Client: The target is a DUF7507 domain-containing protein from Algoriphagus halophilus: MADSETITVVKDASIEIVKSATPSTYNAAGDAITYTFDVSNTGNVTLTDVTVSDPLSGLSAITPGPVTLAPGENQVFTATYTITQSDMDAGQVDNTATATGNDPDDVEVSDTDSETITVVKDASIEIVKSATPSTYNAAGDVITCTPSM

The starting design is a 70-residue minibinder: DRYRRELERLLREAEAFFRERKRGLSPSARGFIERAIAFMRKALETAEGNNPALLVAKSRKYVRIVERVQ

Predicted starting complex, target first:
Amino acid sequence: MADSETITVVKDASIEIVKSATPSTYNAAGDAITYTFDVSNTGNVTLTDVTVSDPLSGLSAITPGPVTLAPGENQVFTATYTITQSDMDAGQVDNTATATGNDPDDVEVSDTDSETITVVKDASIEIVKSATPSTYNAAGDVITCTPSM
Amino acid sequence: DRYRRELERLLREAEAFFRERKRGLSPSARGFIERAIAFMRKALETAEGNNPALLVAKSRKYVRIVERVQ
């Protein structure tokens, strides 16, 4: 009864958030990052006053404002962020967003998700692999008759 | 490697779910599933490099939600 055959039909107030960044890397102060917050009502009751908060200093306002989500609905929220020199020096930006909403009894539900974006070293810096010219030393001298053994 | 195989499995699950249900999805649910698929495709393009375990974890969260959106 309390196992695979038990059916407990109760209010299921559940919210989930997925945070993502585009791009997920940066290479200079002033680079623009768009954060996307996909918020879903994964429960079986309506959630009201669904919002996202994110304490990242310098993040733009998160839009849209509060929304209502029926069961199975989702809303995309977005915000923008401009990379600072401090972010360049730190090498990454870590941040956690929180989605909240209220069930029909005004009980709050929440979920969090984190995202990390990372600095990319200057792509024009390449290590020229001349130090392993696999063929260069084979050619340099081979009067020894490269034995095609 | 095992992270790439798991990402491929999760992607196939989301794609199959999308094909099976596409006519019955709301515009917002369709958009979510398309973003989940796009995320996993990009993760496969960059799966080596930084932090593939986090890419798998986020992809698993995406797929869990894909099954619940309408």
């Amino acid at each position: 009864m309390a196992d695979s055959e038990t059916i407990t039909v109760v209010k299921d107030a559940s919210i989930e958030i997925v945070k993502s960044a585009t791009p997920s890397t940066y290479n200079a102060a002033g680079d623009a990052i768009t954060y996307t917050f996909d918020v879903s009502n994964t429960g079986n009751v309506t959630l009201t006053d669904v919002t996202v908060s994110d304490p990242l200093s310098g993040l733009s306002a998160i839009t849209p404002g509060p929304v209502t989500l029926a069961p199975g609905e989702n809303q995309v929220f977005t915000a923008t962020y401009t990379i600072t020199q401090s972010d360049m020096d730190a090498g990454q930006v870590d941040n956690t967003a929180t989605a909240t909403g209220n069930d029909p009894d005004d009980v709050e539900v929440s979920d969090t998700d984190s995202e990390t974006i990372t600095v990319v070293k200057d792509a024009s810096i390449e290590i020229v692999k001349s130090a392993t010219p696999s063929t260069y030393n084979a050619a340099g001298d081979v009067i020894t008759c490269t034995p095609s053994m | 490697d095992r992270y790439r195989r798991e990402l491929e499995r999760l992607l196939r699950e989301a794609e199959a779910f999308f094909r099976e249900r596409k006519r019955g999805l709301s515009p917002s649910a369709r958009g979510f599933i398309e973003r989940a698929i796009a995320f996993m495709r990009k993760a496969l393009e960059t799966a080596e490099g930084n932090n593939p375990a986090l890419l798998v974890a986020k992809s698993r969260k995406y797929v869990r939600i894909v099954e619940r959106v309408q």

Where do they meet?

Consultant: Binder helices 2 and 3 lie against the target's strands and neighbouring loops. Helix 3 covers target Val18 and the acidic Glu16, Asp111, Asp113 and Glu115, while helix 2 faces target Asp38 and Asn74. Every structure and change in binding here is predicted, not measured.

Client: Is the binder mutation Tyr62→His a gain or a loss?

Consultant: A large predicted loss. Either ring on helix 3 rests against target Val18, but with histidine the binder shifts, and its Lys58 loses contact with that valine. Tyrosine may help seat the helix. The starting design remains the incumbent, our best so far.

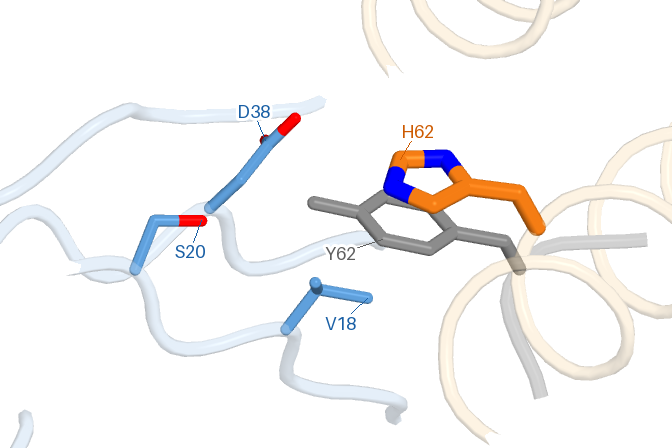
Tyr62→His beside target Val18, Ser20 and Asp38, with the old side chain gray, the new one orange and target residues blue. Each close-up shows one of several predicted models, with close polar atoms joined by dashes; the text follows the consensus of the predictions, so the two can differ.

Client: Is binding gained or reduced with Val69→Ala?

Consultant: Neither; predicted binding is about the same. This loop valine only grazes target Ser40 and Gly72, so alanine, with no lasting contact, probably gives up little. Valine stays.

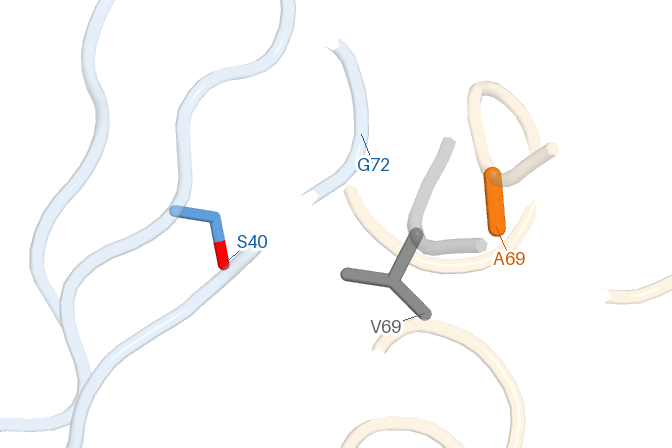
Val69→Ala near target Ser40 and Gly72.

Client: Are Arg35→Asn and Ile65→Leu likely to hurt the interaction?

Consultant: Yes, severe harm is predicted, with no reliable placement on the target. In the incumbent, Arg35 on helix 2 forms a salt bridge with target Asp38, and Ile65 on helix 3 nestles against target Glu16 and Thr42. Lost charge, altered branching or both could be responsible.

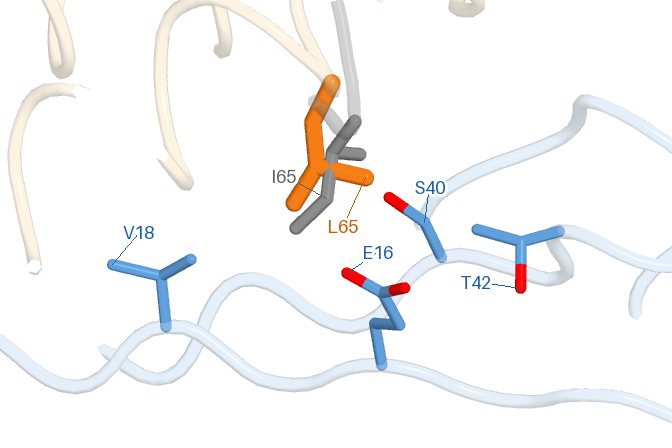
Ile65→Leu with target Glu16, Val18, Ser40 and Thr42.

Client: Might the Phe32→Asn design bind more poorly?

Consultant: No; it is expected to bind better, and becomes the incumbent. Phenylalanine on helix 2 lies against target Asp38 and Asn74, whereas asparagine hydrogen-bonds to the backbone of target Gly72. Binder Arg35 gains a bond to target Ser40, though some contacts elsewhere disappear. A small amide seems to suit this polar patch.

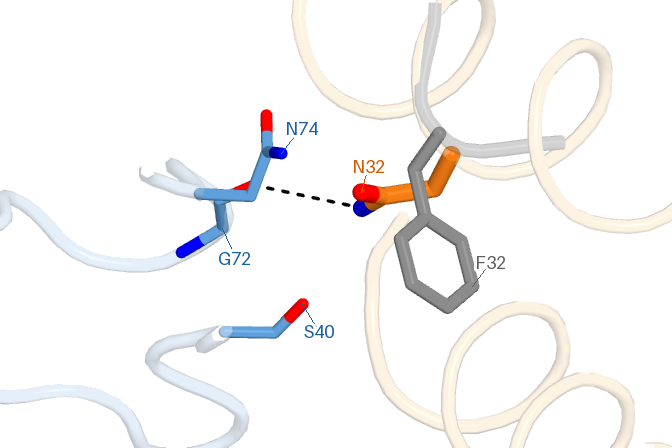
Phe32→Asn with target Ser40, Gly72 and Asn74.

Client: What is your verdict on Ser28→Leu, Asn50→Asp and Lys58→Tyr: help, hindrance or neither?

Consultant: A major predicted hindrance, leaving the binder's position uncertain. Ser28 on helix 2 and Asn50 in a loop only brush the target. Lys58 on helix 3, however, pairs with target Asp113 and bonds to the backbone of target Lys19 and Ser114. Its removal is my main suspect, though the mutations come together.

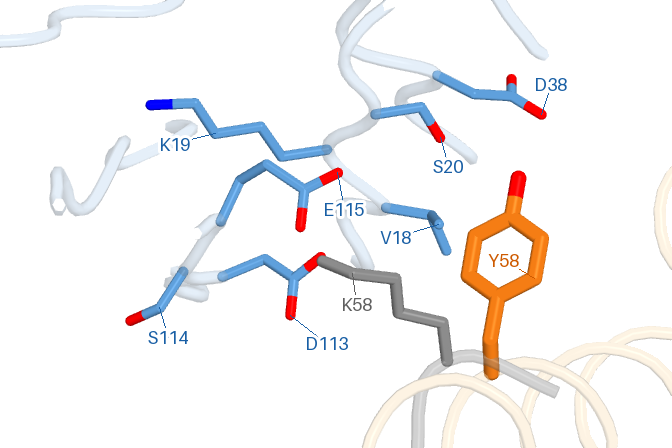
Lys58→Tyr with target Val18, Lys19, Asp113 and Ser114.

Client: Do Arg35→Gln, Tyr62→Glu and Arg64→Lys make a gain or a loss?

Consultant: A heavy computed loss, without a convincing complex. The incumbent's Arg35 and Tyr62 both engage target Asp38, and its Arg64 on helix 3 pairs with target Glu16. Removing a positive charge while adding a negative one near that aspartate may cause repulsion.

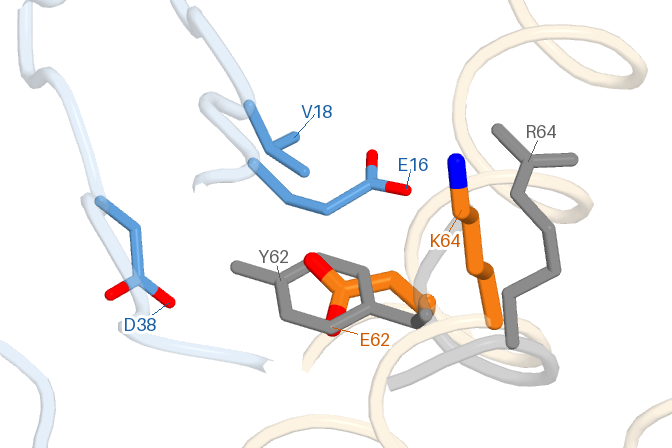
Arg64→Lys and Tyr62→Glu with target Glu16, Val18 and Asp38.

Client: Does binding rise or fall with Asn32→Glu, Lys58→Tyr and Tyr62→Trp?

Consultant: It is predicted to fall sharply, and the new contacts are too uncertain to read. The design replaces the amide bonded to target Gly72, removes the charge facing target Asp113 and enlarges the ring over target Val18. Any of these could contribute.

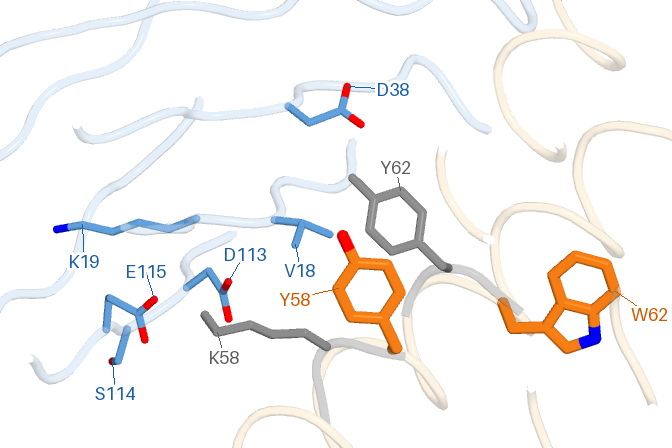
Lys58→Tyr and Tyr62→Trp with target Val18, Asp38 and Asp113.

Client: Is Lys61→Asn likely to hurt?

Consultant: Yes, badly, in the prediction; no dependable binding arrangement emerges. Lys61 on helix 3 forms salt bridges with target Asp111 and Asp113 and bonds to the backbone of target Ile17 and Thr112. Asparagine presumably lacks both the reach and the charge for this job.

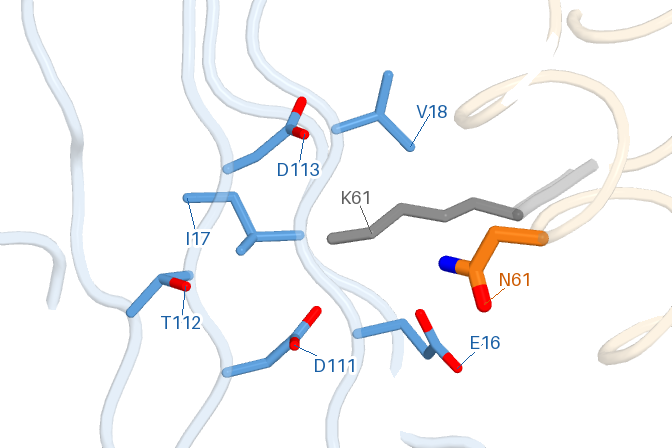
Lys61→Asn with target Ile17, Asp111, Thr112 and Asp113.

Client: Might Arg35→Phe with Ile65→Asn weaken binding?

Consultant: Yes, much poorer binding is expected, with no clear fit. Phenylalanine cannot keep the salt bridge to target Asp38, and asparagine may not replace isoleucine's packing against target Glu16, Ser40 and Thr42. Their effects can't be separated.

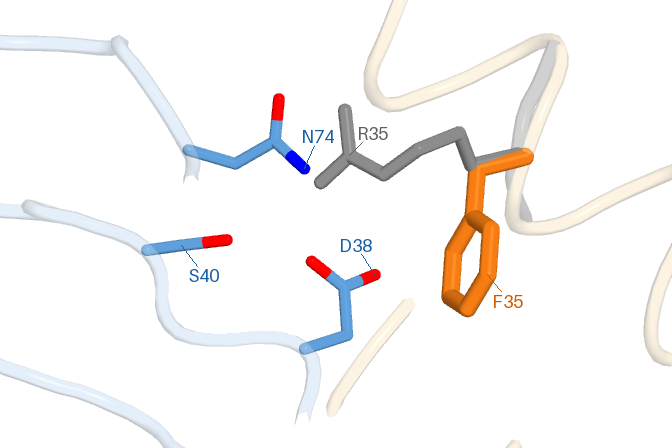
Arg35→Phe with target Asp38, Ser40 and Asn74.

Client: Is Tyr62→Lys a help, a hindrance or neither?

Consultant: A large hindrance, as modelled. Lysine still touches target Val18 and turns the hydrogen bond with target Asp38 into a salt bridge, but binder Arg35 and Ile65 lose contacts with target Ser40. Taken with the histidine result, this suggests that tyrosine's shape matters more than an extra charge pair.

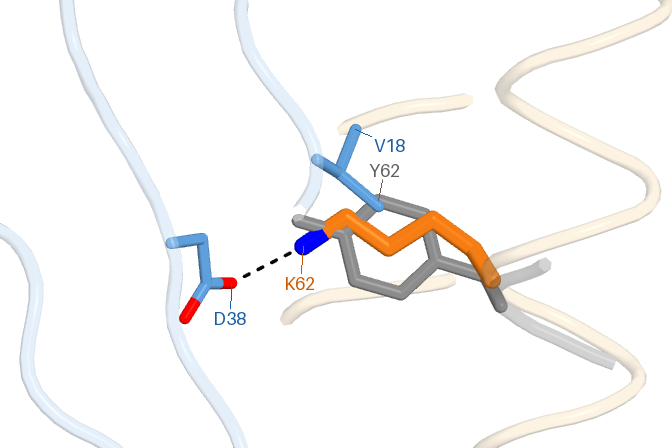
Tyr62→Lys with target Val18 and Asp38.

Client: Are Ser28→Leu and Leu54→Gln together a gain or a loss?

Consultant: A predicted gain, and both enter the incumbent. Leu28 settles against target Gly72 and Glu73, which serine only skims. On helix 3, Gln54 replaces leucine's packing against target Glu115 with hydrogen bonds to that residue and the backbone of target Thr116. Binder Lys58 also regains a salt bridge to target Glu115. Either mutation could be helping.

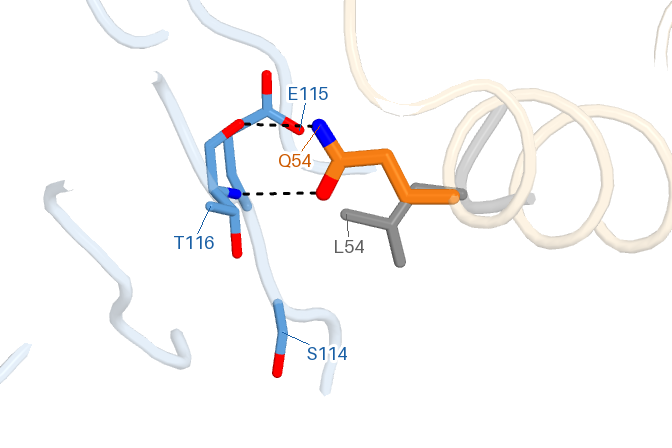
Leu54→Gln with target Ser114, Glu115 and Thr116.

Client: Is binding gained or reduced with Leu28→Ser, Asn50→Glu and Ala57→Gln?

Consultant: Neither, by prediction, so the incumbent stands. Ser28 still touches target Gly72, Glu50 keeps asparagine's bond to target Ser24, and Gln57 on helix 3 adds one to target Asp113. Losing leucine so cheaply hints that Gln54 matters more in the preceding pair.

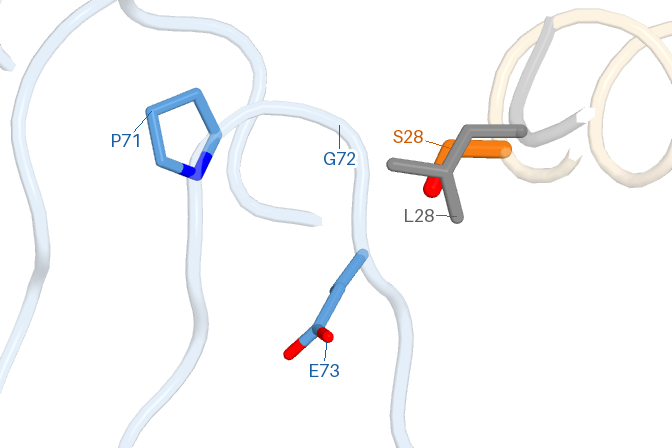
Leu28→Ser with target Pro71, Gly72 and Glu73.

Client: Are Phe39→Arg, Lys61→Glu and Val69→Glu likely to do harm?

Consultant: Yes, far weaker binding is predicted, with no trustworthy placement. Phe39 on helix 2 hardly reaches the target, while Val69 now rests against target Thr42 and Gly72. Reversing Lys61's charge beside target Glu16 and Asp111 is the likeliest cause, given the result with asparagine there.

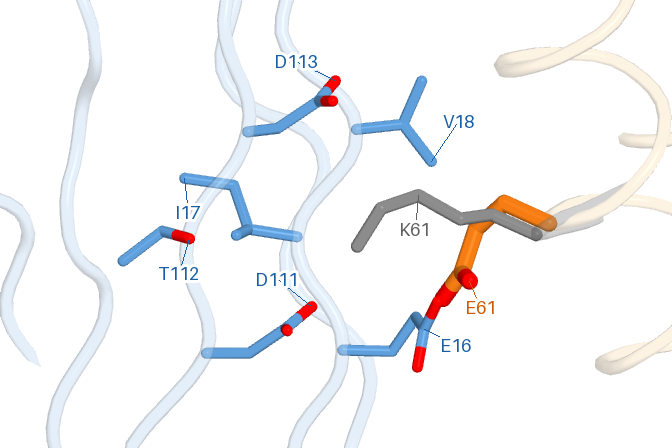
Lys61→Glu with target Glu16, Asp111 and Asp113.

Client: Might Ala57→Gln alone make binding poorer?

Consultant: No; similar binding is expected, and it isn't kept. Alanine makes no stable contact, and glutamine bonds to target Asp113. An added hydrogen bond may merely replace one to water.

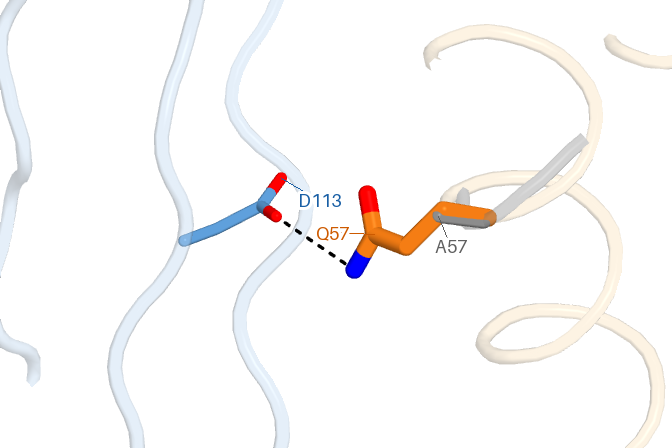
Ala57→Gln beside target Asp113.

Client: What is your verdict on Arg9→Glu with Asn50→Glu?

Consultant: Neither help nor hindrance is predicted, so the incumbent stays. Position 9 on helix 1 has no persistent target contact either way, and position 50 trades a hydrogen bond to target Ser24 for one to target Thr118.

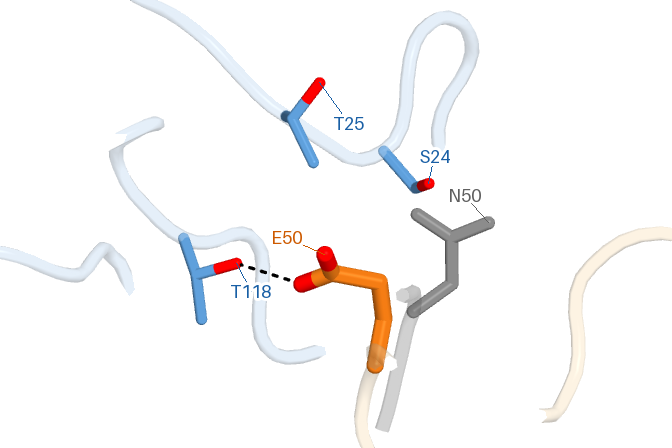
Asn50→Glu with target Ser24, Thr25 and Thr118.

Client: Do Ala36→Ile, Ala57→Gln and Arg64→Asn amount to a gain or a loss?

Consultant: A computed gain, and all three are kept. Gln57 again bonds to target Asp113, and Asn64 exchanges a salt bridge with target Glu16 for a hydrogen bond. Ile36 on helix 2, like alanine, has no regular target contact, though nearby binder Asn32 gains contacts with target Ser40 and Asn74. Since Gln57 alone changes little, the other mutations probably contribute, but the contacts don't settle how.

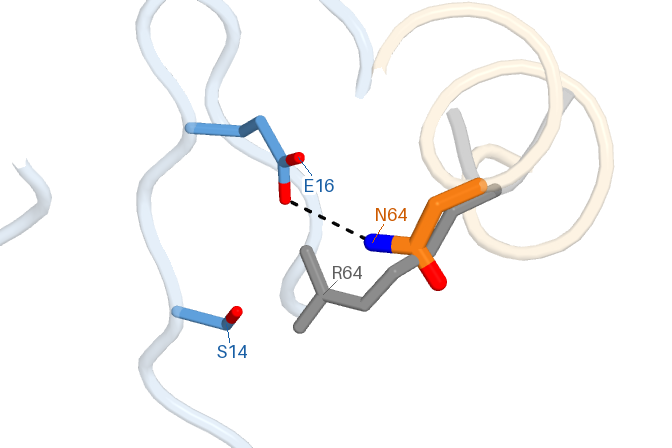
Arg64→Asn with target Ser14 and Glu16.

Client: Is binding gained or reduced with Lys58→Leu and Lys61→Arg?

Consultant: Greatly reduced, in the prediction, with no credible complex. The incumbent's two lysines bond to the target's backbone and between them pair with target Glu16, Asp111, Asp113 and Glu115. Leucine's side chain can do neither, and arginine's broader tip may fit poorly despite its charge.

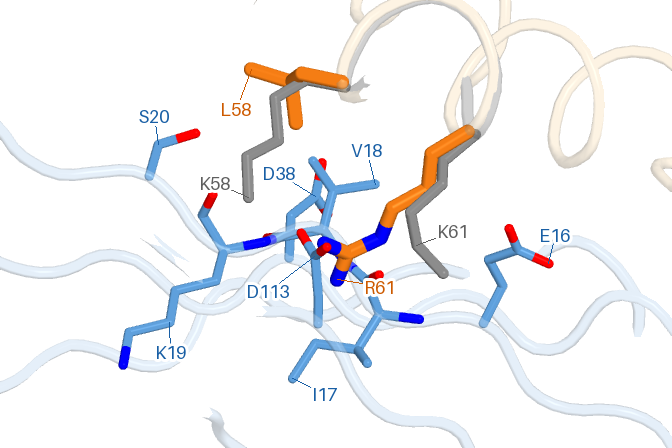
Lys58→Leu and Lys61→Arg with target Glu16, Ile17, Val18, Lys19 and Asp113.

Client: Which design is best overall?

Consultant: The one carrying Ser28→Leu, Phe32→Asn, Ala36→Ile, Leu54→Gln, Ala57→Gln and Arg64→Asn. It is predicted to bind far better than the start, with a confidently modelled interface: DRYRRELERLLREAEAFFRERKRGLSPLARGNIERIIAFMRKALETAEGNNPAQLVQKSRKYVNIVERVQ

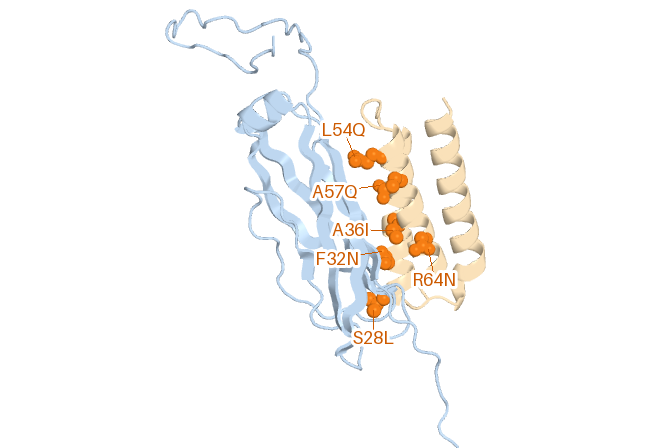
The final complex, with the target pale blue, the binder pale orange and side chains that differ from the start as orange spheres.

Client: What does this target want from a binder?

Consultant: The predictions favor lysines at binder positions 58 and 61, reaching both the target's acidic side chains and its strand backbone, with tyrosine at 62 over target Val18. They also favor keeping Arg35 against target Asp38 and Ile65 against target Thr42, although positions 35, 58 and 65 change only in combinations. Around this core they favor neutral amides that can hydrogen-bond, most clearly at 32 and possibly at 54 and 64. Binder positions 9, 28, 50 and 57 look tolerant. They argue against replacing the central lysines, placing acids opposite the target's acids, or giving up the tyrosine for an extra salt bridge.